Changing a minibinder against a diguanylate cyclase

The target is a diguanylate cyclase from Gammaproteobacteria.

Target sequence: KLAKAQLELTLANQALEKLSLFDSLTGLANRRHFDQTLDKAFKAAQRSKVPMTLIICDIDFFKLYNDHYGHQQGDDCLAQVAAAIGRCMRRPSDLACRYGGEEFTMVLPDTTLEGGWRVAENMRQAVLDKAIPHEKSKAADCVTLSLGVASYFGQIKTPEQLLKQADDALYQAKQKGRNRVELT

Starting binder sequence: DEERAALKQRFYELDHRFFLRYLNGEPPDEAEVEEMRRLAEKLPDDPIIVDAAEFMERVLAAQ

Backbone model:
Amino acid sequence: KLAKAQLELTLANQALEKLSLFDSLTGLANRRHFDQTLDKAFKAAQRSKVPMTLIICDIDFFKLYNDHYGHQQGDDCLAQVAAAIGRCMRRPSDLACRYGGEEFTMVLPDTTLEGGWRVAENMRQAVLDKAIPHEKSKAADCVTLSLGVASYFGQIKTPEQLLKQADDALYQAKQKGRNRVELT
Amino acid sequence: DEERAALKQRFYELDHRFFLRYLNGEPPDEAEVEEMRRLAEKLPDDPIIVDAAEFMERVLAAQ
């Protein structure tokens, strides 16, 4: 009686935790999980005097994709892109997240700008290699990703400043023609 | 200690600038490269710095 009820409570708590931390469509971390992880990683980097890197990326012309192919195919595209991104996360400490609609973020502890750039380029290429047709894209004939990379090395005081730097770099990637990685 | 932390901070700042110059097709700053070498010699047990210094040397050797 008691042991059975304890098992059922444990399983229910595990299911609730998944709903609170992970995106159901993609299986990646959700925004809440990302915010918690970024705060912890930034504080750890400050204390240990080590670098960390943040990547923000966006699927190029995704609204046009949904308008042309429909939202069900858009969801399939999101899942495929998320899977490609997830495979680029090599360490248990790395986190990939669906931050919003077609926007993804990655937290890379103990990582310099070069390391972050390599991961970002691997992600860009992995999505490109999926060769998912995108007849309405203005960047290519298939789905592409634009990415902004920012690294902390002791120069700023808050994780919000790092987010801003990565977001500014993403904006530059879009302005310079999309399907590219930009750094700050 | 604070001296070690300051050395690491300086190295990471130079490493960041080195990589940005490399990606932009700009020549390395020779004085900063030499400073990075001296800093890495003072920090031989830091794996991130060791890896970054090795990357720098591979890039320089390929030029």

All structures and effects on binding described here are computed predictions, and none comes from a laboratory measurement.

Round 1. Due to D15E and F55L, the predicted interaction is severely undermined, and the starting binder remains the working design. In the binder's first helix, Asp15 only grazes target Thr112, whereas the longer Glu15 packs against it and hydrogen-bonds to the backbone of target Glu114. In the third helix, Leu55 rests on Glu114 as Phe55 does. Elsewhere, binder Lys8 loses its hydrogen bond to the backbone of target Ser48 and its packing on target Lys49, which may outweigh the new contacts.

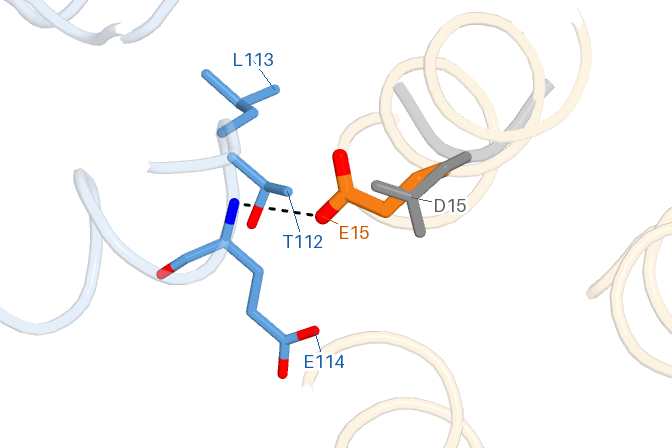
D15E beside target Thr112, Leu113 and Glu114, with the old side chain in gray, the new one in orange and the target's residues in blue. Throughout, dashed lines are the polar contacts of just the one model drawn; the text counts only contacts that most of the models share.

Round 2. What the Y12S and E13V variant does to predicted binding, relative to the working design, is reduce it sharply. In the first helix, Tyr12 lies against target Pro51 and Phe153, both in loops, and Glu13 also leans on Phe153. The variant has no reliable placement on the target. Serine cannot supply the broad surface of a ring, and valine is short and poorly suited to a helix, so either could be responsible.

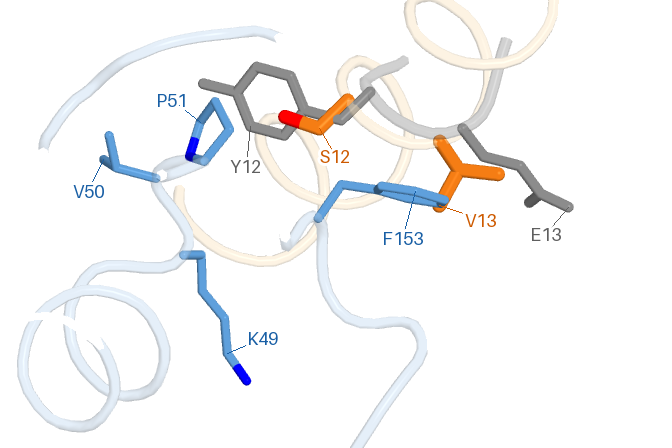
Y12S and E13V with target Lys49, Val50, Pro51 and Phe153.

Round 3. With Y12I and E13A, the binder is expected to hold the target much less firmly. Ile12 still reaches target Pro51 and Phe153, Ala13 still touches Phe153, and binder Gln9 adds packing on Lys49 and Phe153. However, binder Lys8 lets go of Ser48 and Lys49, and binder Ile48 leaves Val50. The smaller side chains may meet the same partners without seating the helix as well.

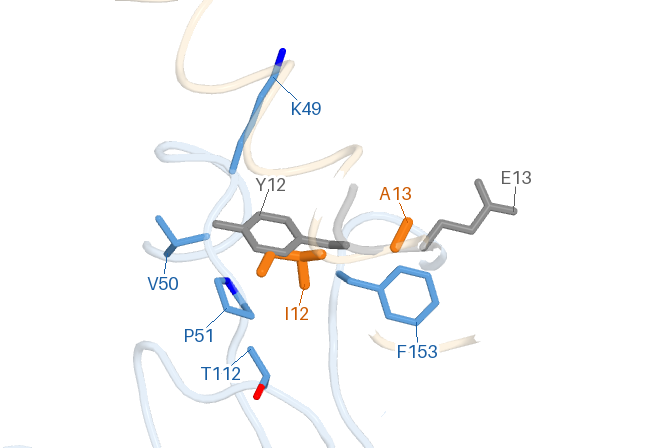
Y12I and E13A with target Lys49, Val50, Pro51, Thr112 and Phe153.

Round 4. The pairing of A5V and F55L is a large predicted loss for binding. Val5, near the start of the first helix, packs on target Lys49 as Ala5 does, and Leu55 touches target Arg118 as well as Glu114. Binder Lys8 again loses its hold on Ser48 and Lys49. F55L is shared with round 1, which casts suspicion on removing that ring, although it is not tested alone.

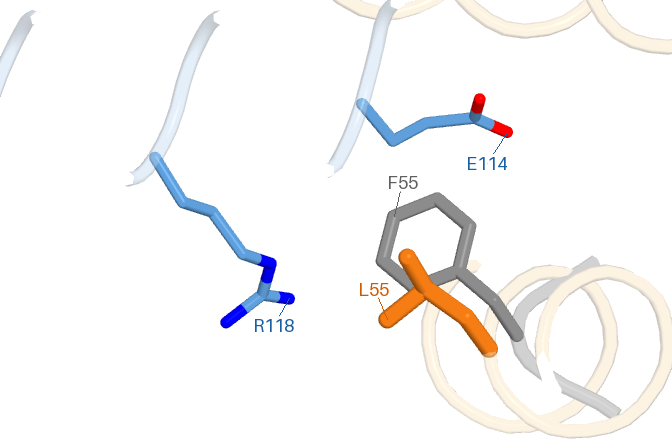
F55L with target Glu114 and Arg118.

Round 5. Due to A5Q and F19R, the modelled interaction is greatly weakened, and no dependable binding arrangement emerges. Gln5 replaces the alanine beside target Lys49. Phe19, in the first helix, sits against Leu113, Glu114 and Trp117 of a target helix and Leu183 of a strand. This patch is largely hydrophobic, so an arginine there would probably pay a high price for burying its charge, even with Glu114 nearby.

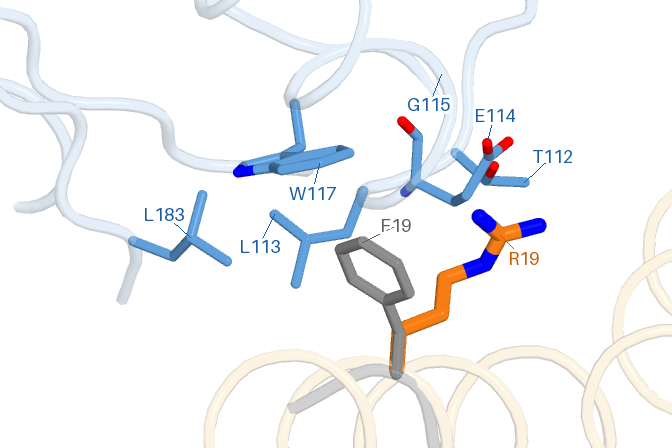
F19R, with the variant laid onto the earlier design's pose, near target Leu113, Glu114, Trp117 and Leu183.

Round 6. The effect of the K8S and H16R variant on predicted binding is to reduce it drastically. The complex becomes too uncertain for new contacts to be read. Serine is probably too short to reach target Ser48 and Lys49 as Lys8 does. His16, also in the first helix, packs on target Leu113 and Phe153 while hydrogen-bonding to the backbone of Thr184, a double role that a long, flexible arginine may not reproduce.

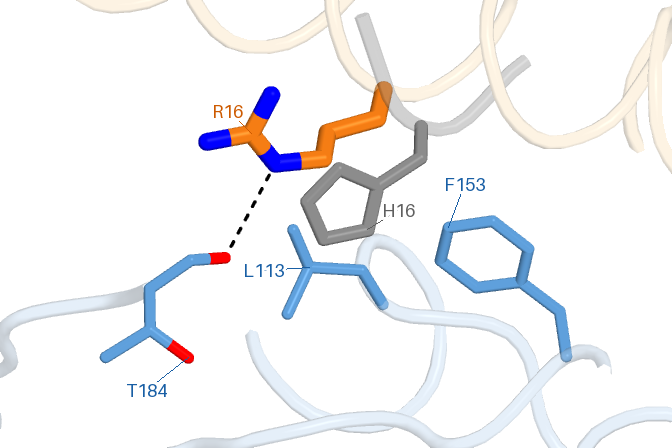
H16R with target Leu113, Phe153 and Thr184.

Round 7. With Y12E and I48N, the binder is predicted to hold the target less firmly, and it adopts a different pose. Glu12 gives up the tyrosine's contacts with target Pro51 and Phe153, packing on Thr112 and coming close to the like charge of Asp110. In the third helix, Ile48 packs on target Val50, Pro51 and Asp110, whereas Asn48 hydrogen-bonds to Arg90, Thr111 and the backbone of Asp110. These polar links apparently fail to make up for the lost packing and the charge repulsion.

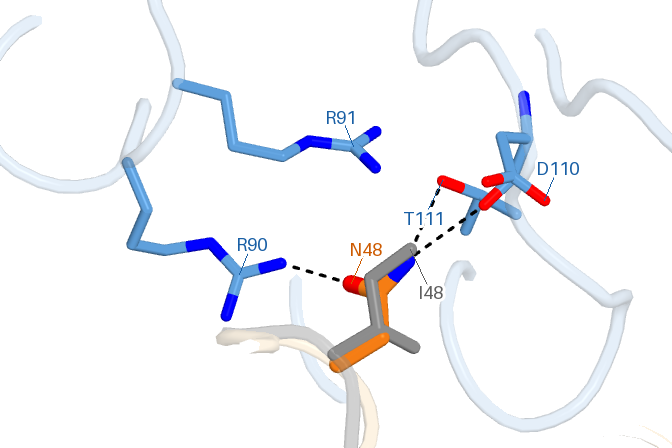
I48N, with the old binder laid onto the new pose, near target Arg90, Arg91, Asp110 and Thr111.

Round 8. Together, F19Y and I48V are a heavy computed loss for binding, leaving no trustworthy model of the complex. Both changes are chemically modest. Tyrosine adds a hydroxyl to the ring that lies against target Leu113, Trp117 and Leu183, and valine shortens the side chain that meets Val50 and Pro51. The hydroxyl may lack room or a partner, or the valine may leave a gap.

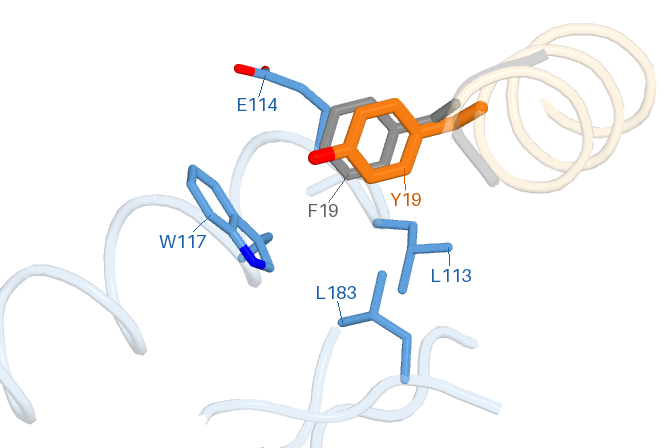
F19Y with target Leu113, Glu114, Trp117 and Leu183.

Round 9. Due to H16P and F19E, the predicted interaction is badly undermined, and the binder finds no convincing position. Proline removes the histidine that links to target Thr184 and is likely to distort the first helix. Glutamate brings a negative charge to a mostly nonpolar patch whose one charged residue, target Glu114, would be expected to repel it.

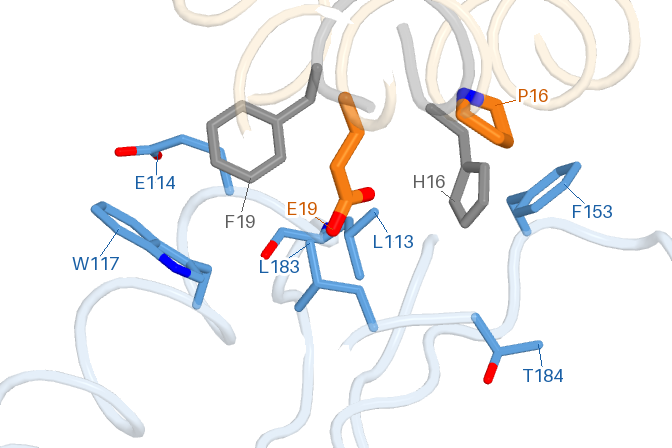
F19E and H16P, with the variant laid onto the earlier design's pose, near target Leu113, Glu114, Trp117, Phe153, Leu183 and Thr184.

Round 10. What the F19R and F55N variant does to modelled binding is lower it steeply, again without a reliable pose. Both binder rings that rest on target Glu114 give way to polar side chains. Arg19 has now fared poorly with different partner changes, consistent with a need for a nonpolar group beside target Trp117 and Leu183.

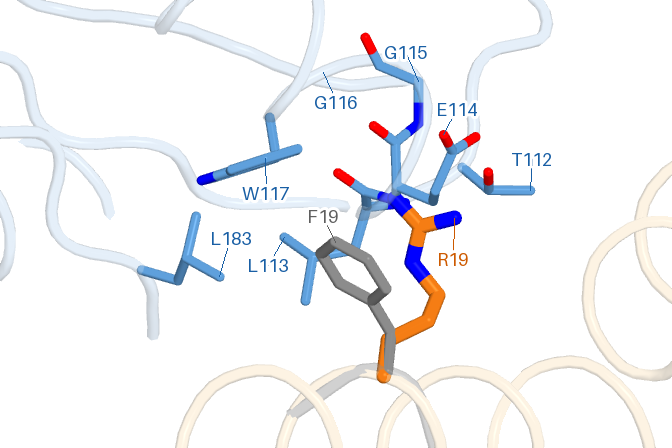
F19R, with the variant laid onto the earlier design's pose, near target Thr112, Leu113, Glu114, Trp117 and Leu183.

Round 11. With D15R and F55Y, the binder's expected hold on the target is far weaker, and its placement is uncertain. Arg15 reverses the charge of a residue that scarcely meets target Thr112, and Tyr55 adds a hydroxyl to the ring on target Glu114. Either might seem compatible with an acidic neighbour, and the known contacts do not explain the result.

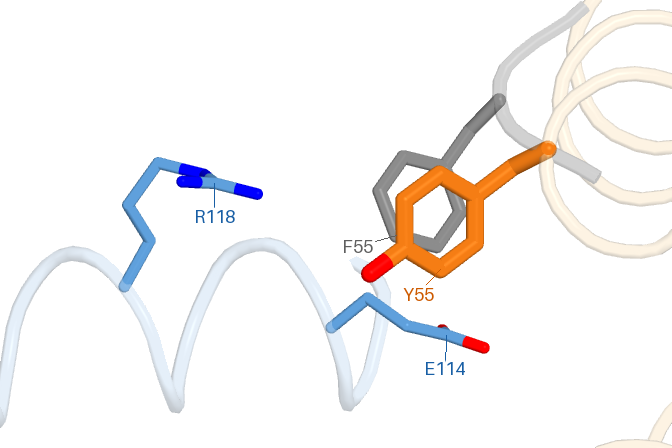
F55Y with target Glu114 and Arg118.

Round 12. The combination of K8Q and I48K is a major predicted loss for binding, with no credible pose to inspect. Glutamine shortens and neutralizes the side chain that reaches target Ser48 and Lys49. Lys48 could in principle pair with target Asp110, but it also places a charge by the nonpolar Val50 and Pro51, which may be the greater cost.

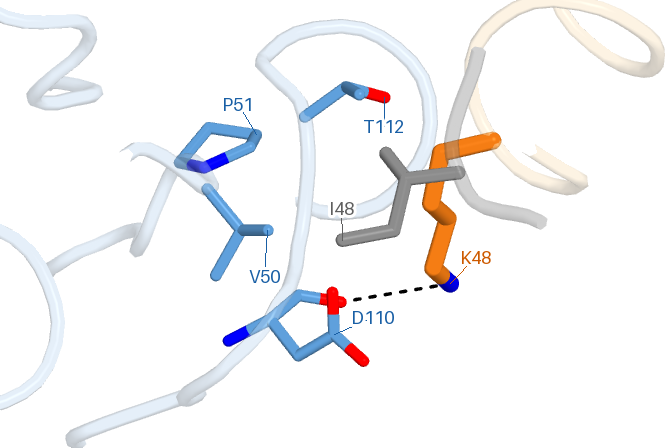
I48K with target Val50, Pro51, Asp110 and Thr112.

Round 13. Due to Q9R and I48L, the predicted interaction is reinforced, and this variant becomes the working design. In the first helix, Gln9 hydrogen-bonds to the backbone of target Phe153 and packs on Gly154, whereas Arg9 only brushes Phe153. Leu48 keeps Pro51 and Asp110 and trades Val50 for Thr112, and binder Tyr12 also gains contact with Thr112. Leucine retains isoleucine's size and hydrophobicity but branches farther from the backbone, which may fit these target loops better. The two changes cannot be credited separately.

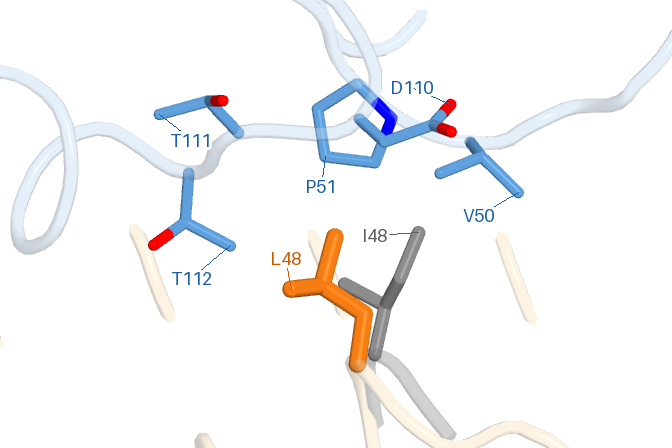
I48L with target Val50, Pro51, Asp110, Thr111 and Thr112.

Round 14. What the F19W and L23F variant does to predicted binding, relative to the new working design, is reduce it greatly. Trp19 keeps only target Glu114, losing Leu113, Trp117 and Leu183. Phe23, one turn along the helix, packs on Trp117 and Leu183 as Leu23 does. Binder Leu20 gains target Thr184, but binder Leu48 comes away from Pro51, Asp110 and Thr112. The larger rings may crowd the patch and lift the third helix off the target.

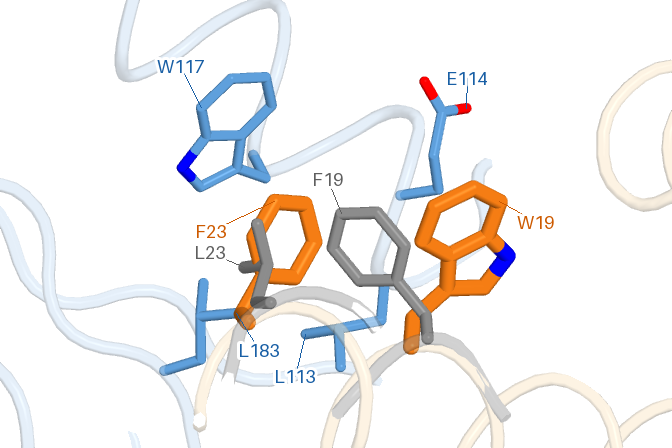
F19W and L23F with target Leu113, Glu114, Trp117 and Leu183.

Round 15. With A5D and E13M, the binder is predicted to hold the target more firmly, and both changes join the working design. Asp5 packs on target Lys49 as alanine does and offers a complementary charge, though no salt bridge is seen. Met13 keeps the contact with target Phe153, replacing an acid with a long nonpolar chain that plausibly suits the ring better. Binder Arg9 also gains packing on Lys49 and Phe153 and a hydrogen bond to target Tyr152. Either change could drive the gain.

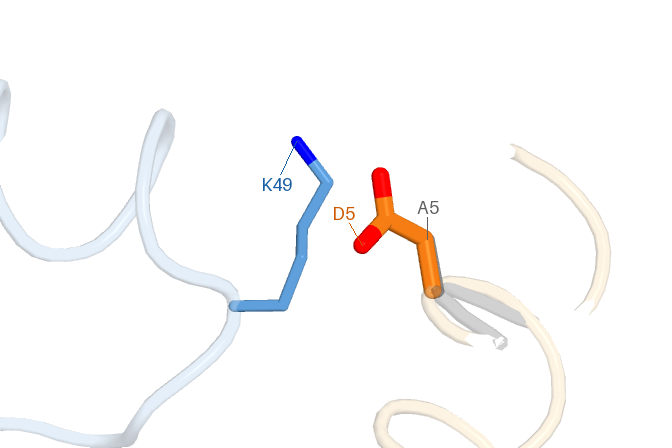
A5D with target Lys49.

Round 16. Taken together, D15Y and L20F are a large expected loss for binding, and neither is kept. Tyr15 packs on target Thr112 and Glu114, where aspartate makes little contact. In the first helix, Leu20 touches both target Leu113 and Leu183, but Phe20 keeps only Leu183, and binder Leu48 loses a contact with target Thr111. As in round 14, added bulk may disturb the fit nearby.

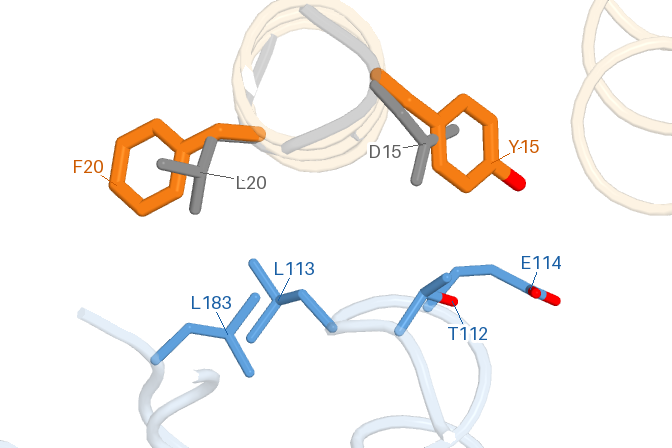
L20F and D15Y with target Thr112, Leu113, Glu114 and Leu183.

Round 17. Due to L23M and D51E, the computed interaction is strengthened, and both changes are carried forward. Met23 preserves leucine's packing on target Trp117 and Leu183 with a flexible, unbranched chain. In the third helix, Asp51 has no persistent target contact, whereas Glu51, longer by one methylene, forms a salt bridge with target Arg118. That bridge is a likely source of the gain, though methionine may contribute too.

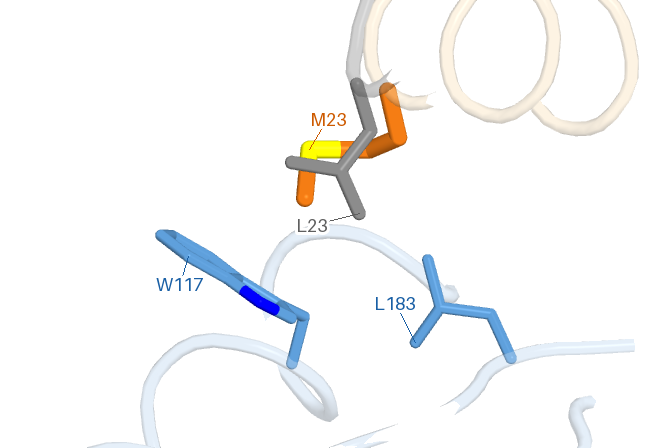
L23M with target Trp117 and Leu183.

The design from round 17 is the best overall. It carries A5D, Q9R, E13M, L23M, I48L and D51E, and is predicted to bind far better than the starting binder, with a confidently modelled interface.

Final binder sequence: DEERDALKRRFYMLDHRFFLRYMNGEPPDEAEVEEMRRLAEKLPDDPLIVEAAEFMERVLAAQ

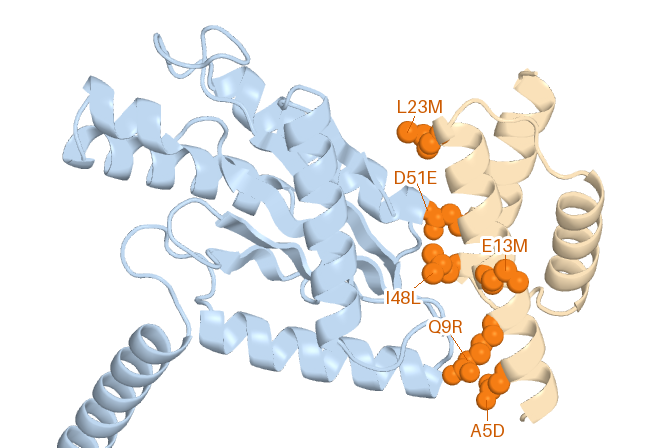
The whole final complex, with the target in pale blue, the binder in pale orange and the side chains that differ from the start as orange spheres.

The predictions favor a binder whose first helix covers the target's nonpolar surface with closely fitted side chains. Phe19 lies on target Leu113, Glu114, Trp117 and Leu183, supported by leucine at 20 and methionine at 23. His16 combines packing with a hydrogen bond to the backbone of target Thr184, a long nonpolar residue at 13 meets Phe153, and the ring of Tyr12 spans Lys49, Val50, Pro51 and Thr112. From the third helix, the models favor leucine at 48 against the target's Pro51 and Asp110 to Thr112, and phenylalanine at 55 against Glu114.

Charged residues are favored around this core: Glu51 reaching target Arg118, Lys8 bonding to the backbone of Ser48, and Asp5 beside Lys49. Arg9 is less certain, since in the final model it packs on Lys49 but also sits near its like charge.

The predictions argue against charged or polar groups at binder positions 19 and 48, larger rings at 19, 20 and 23, smaller residues at 12, and replacing Lys8, Asp15, His16 or Phe55 with the alternatives tried. Because every round pairs two changes, these preferences are inferences about individual positions. Across the rounds, the models favor new contacts that leave the existing fit largely intact.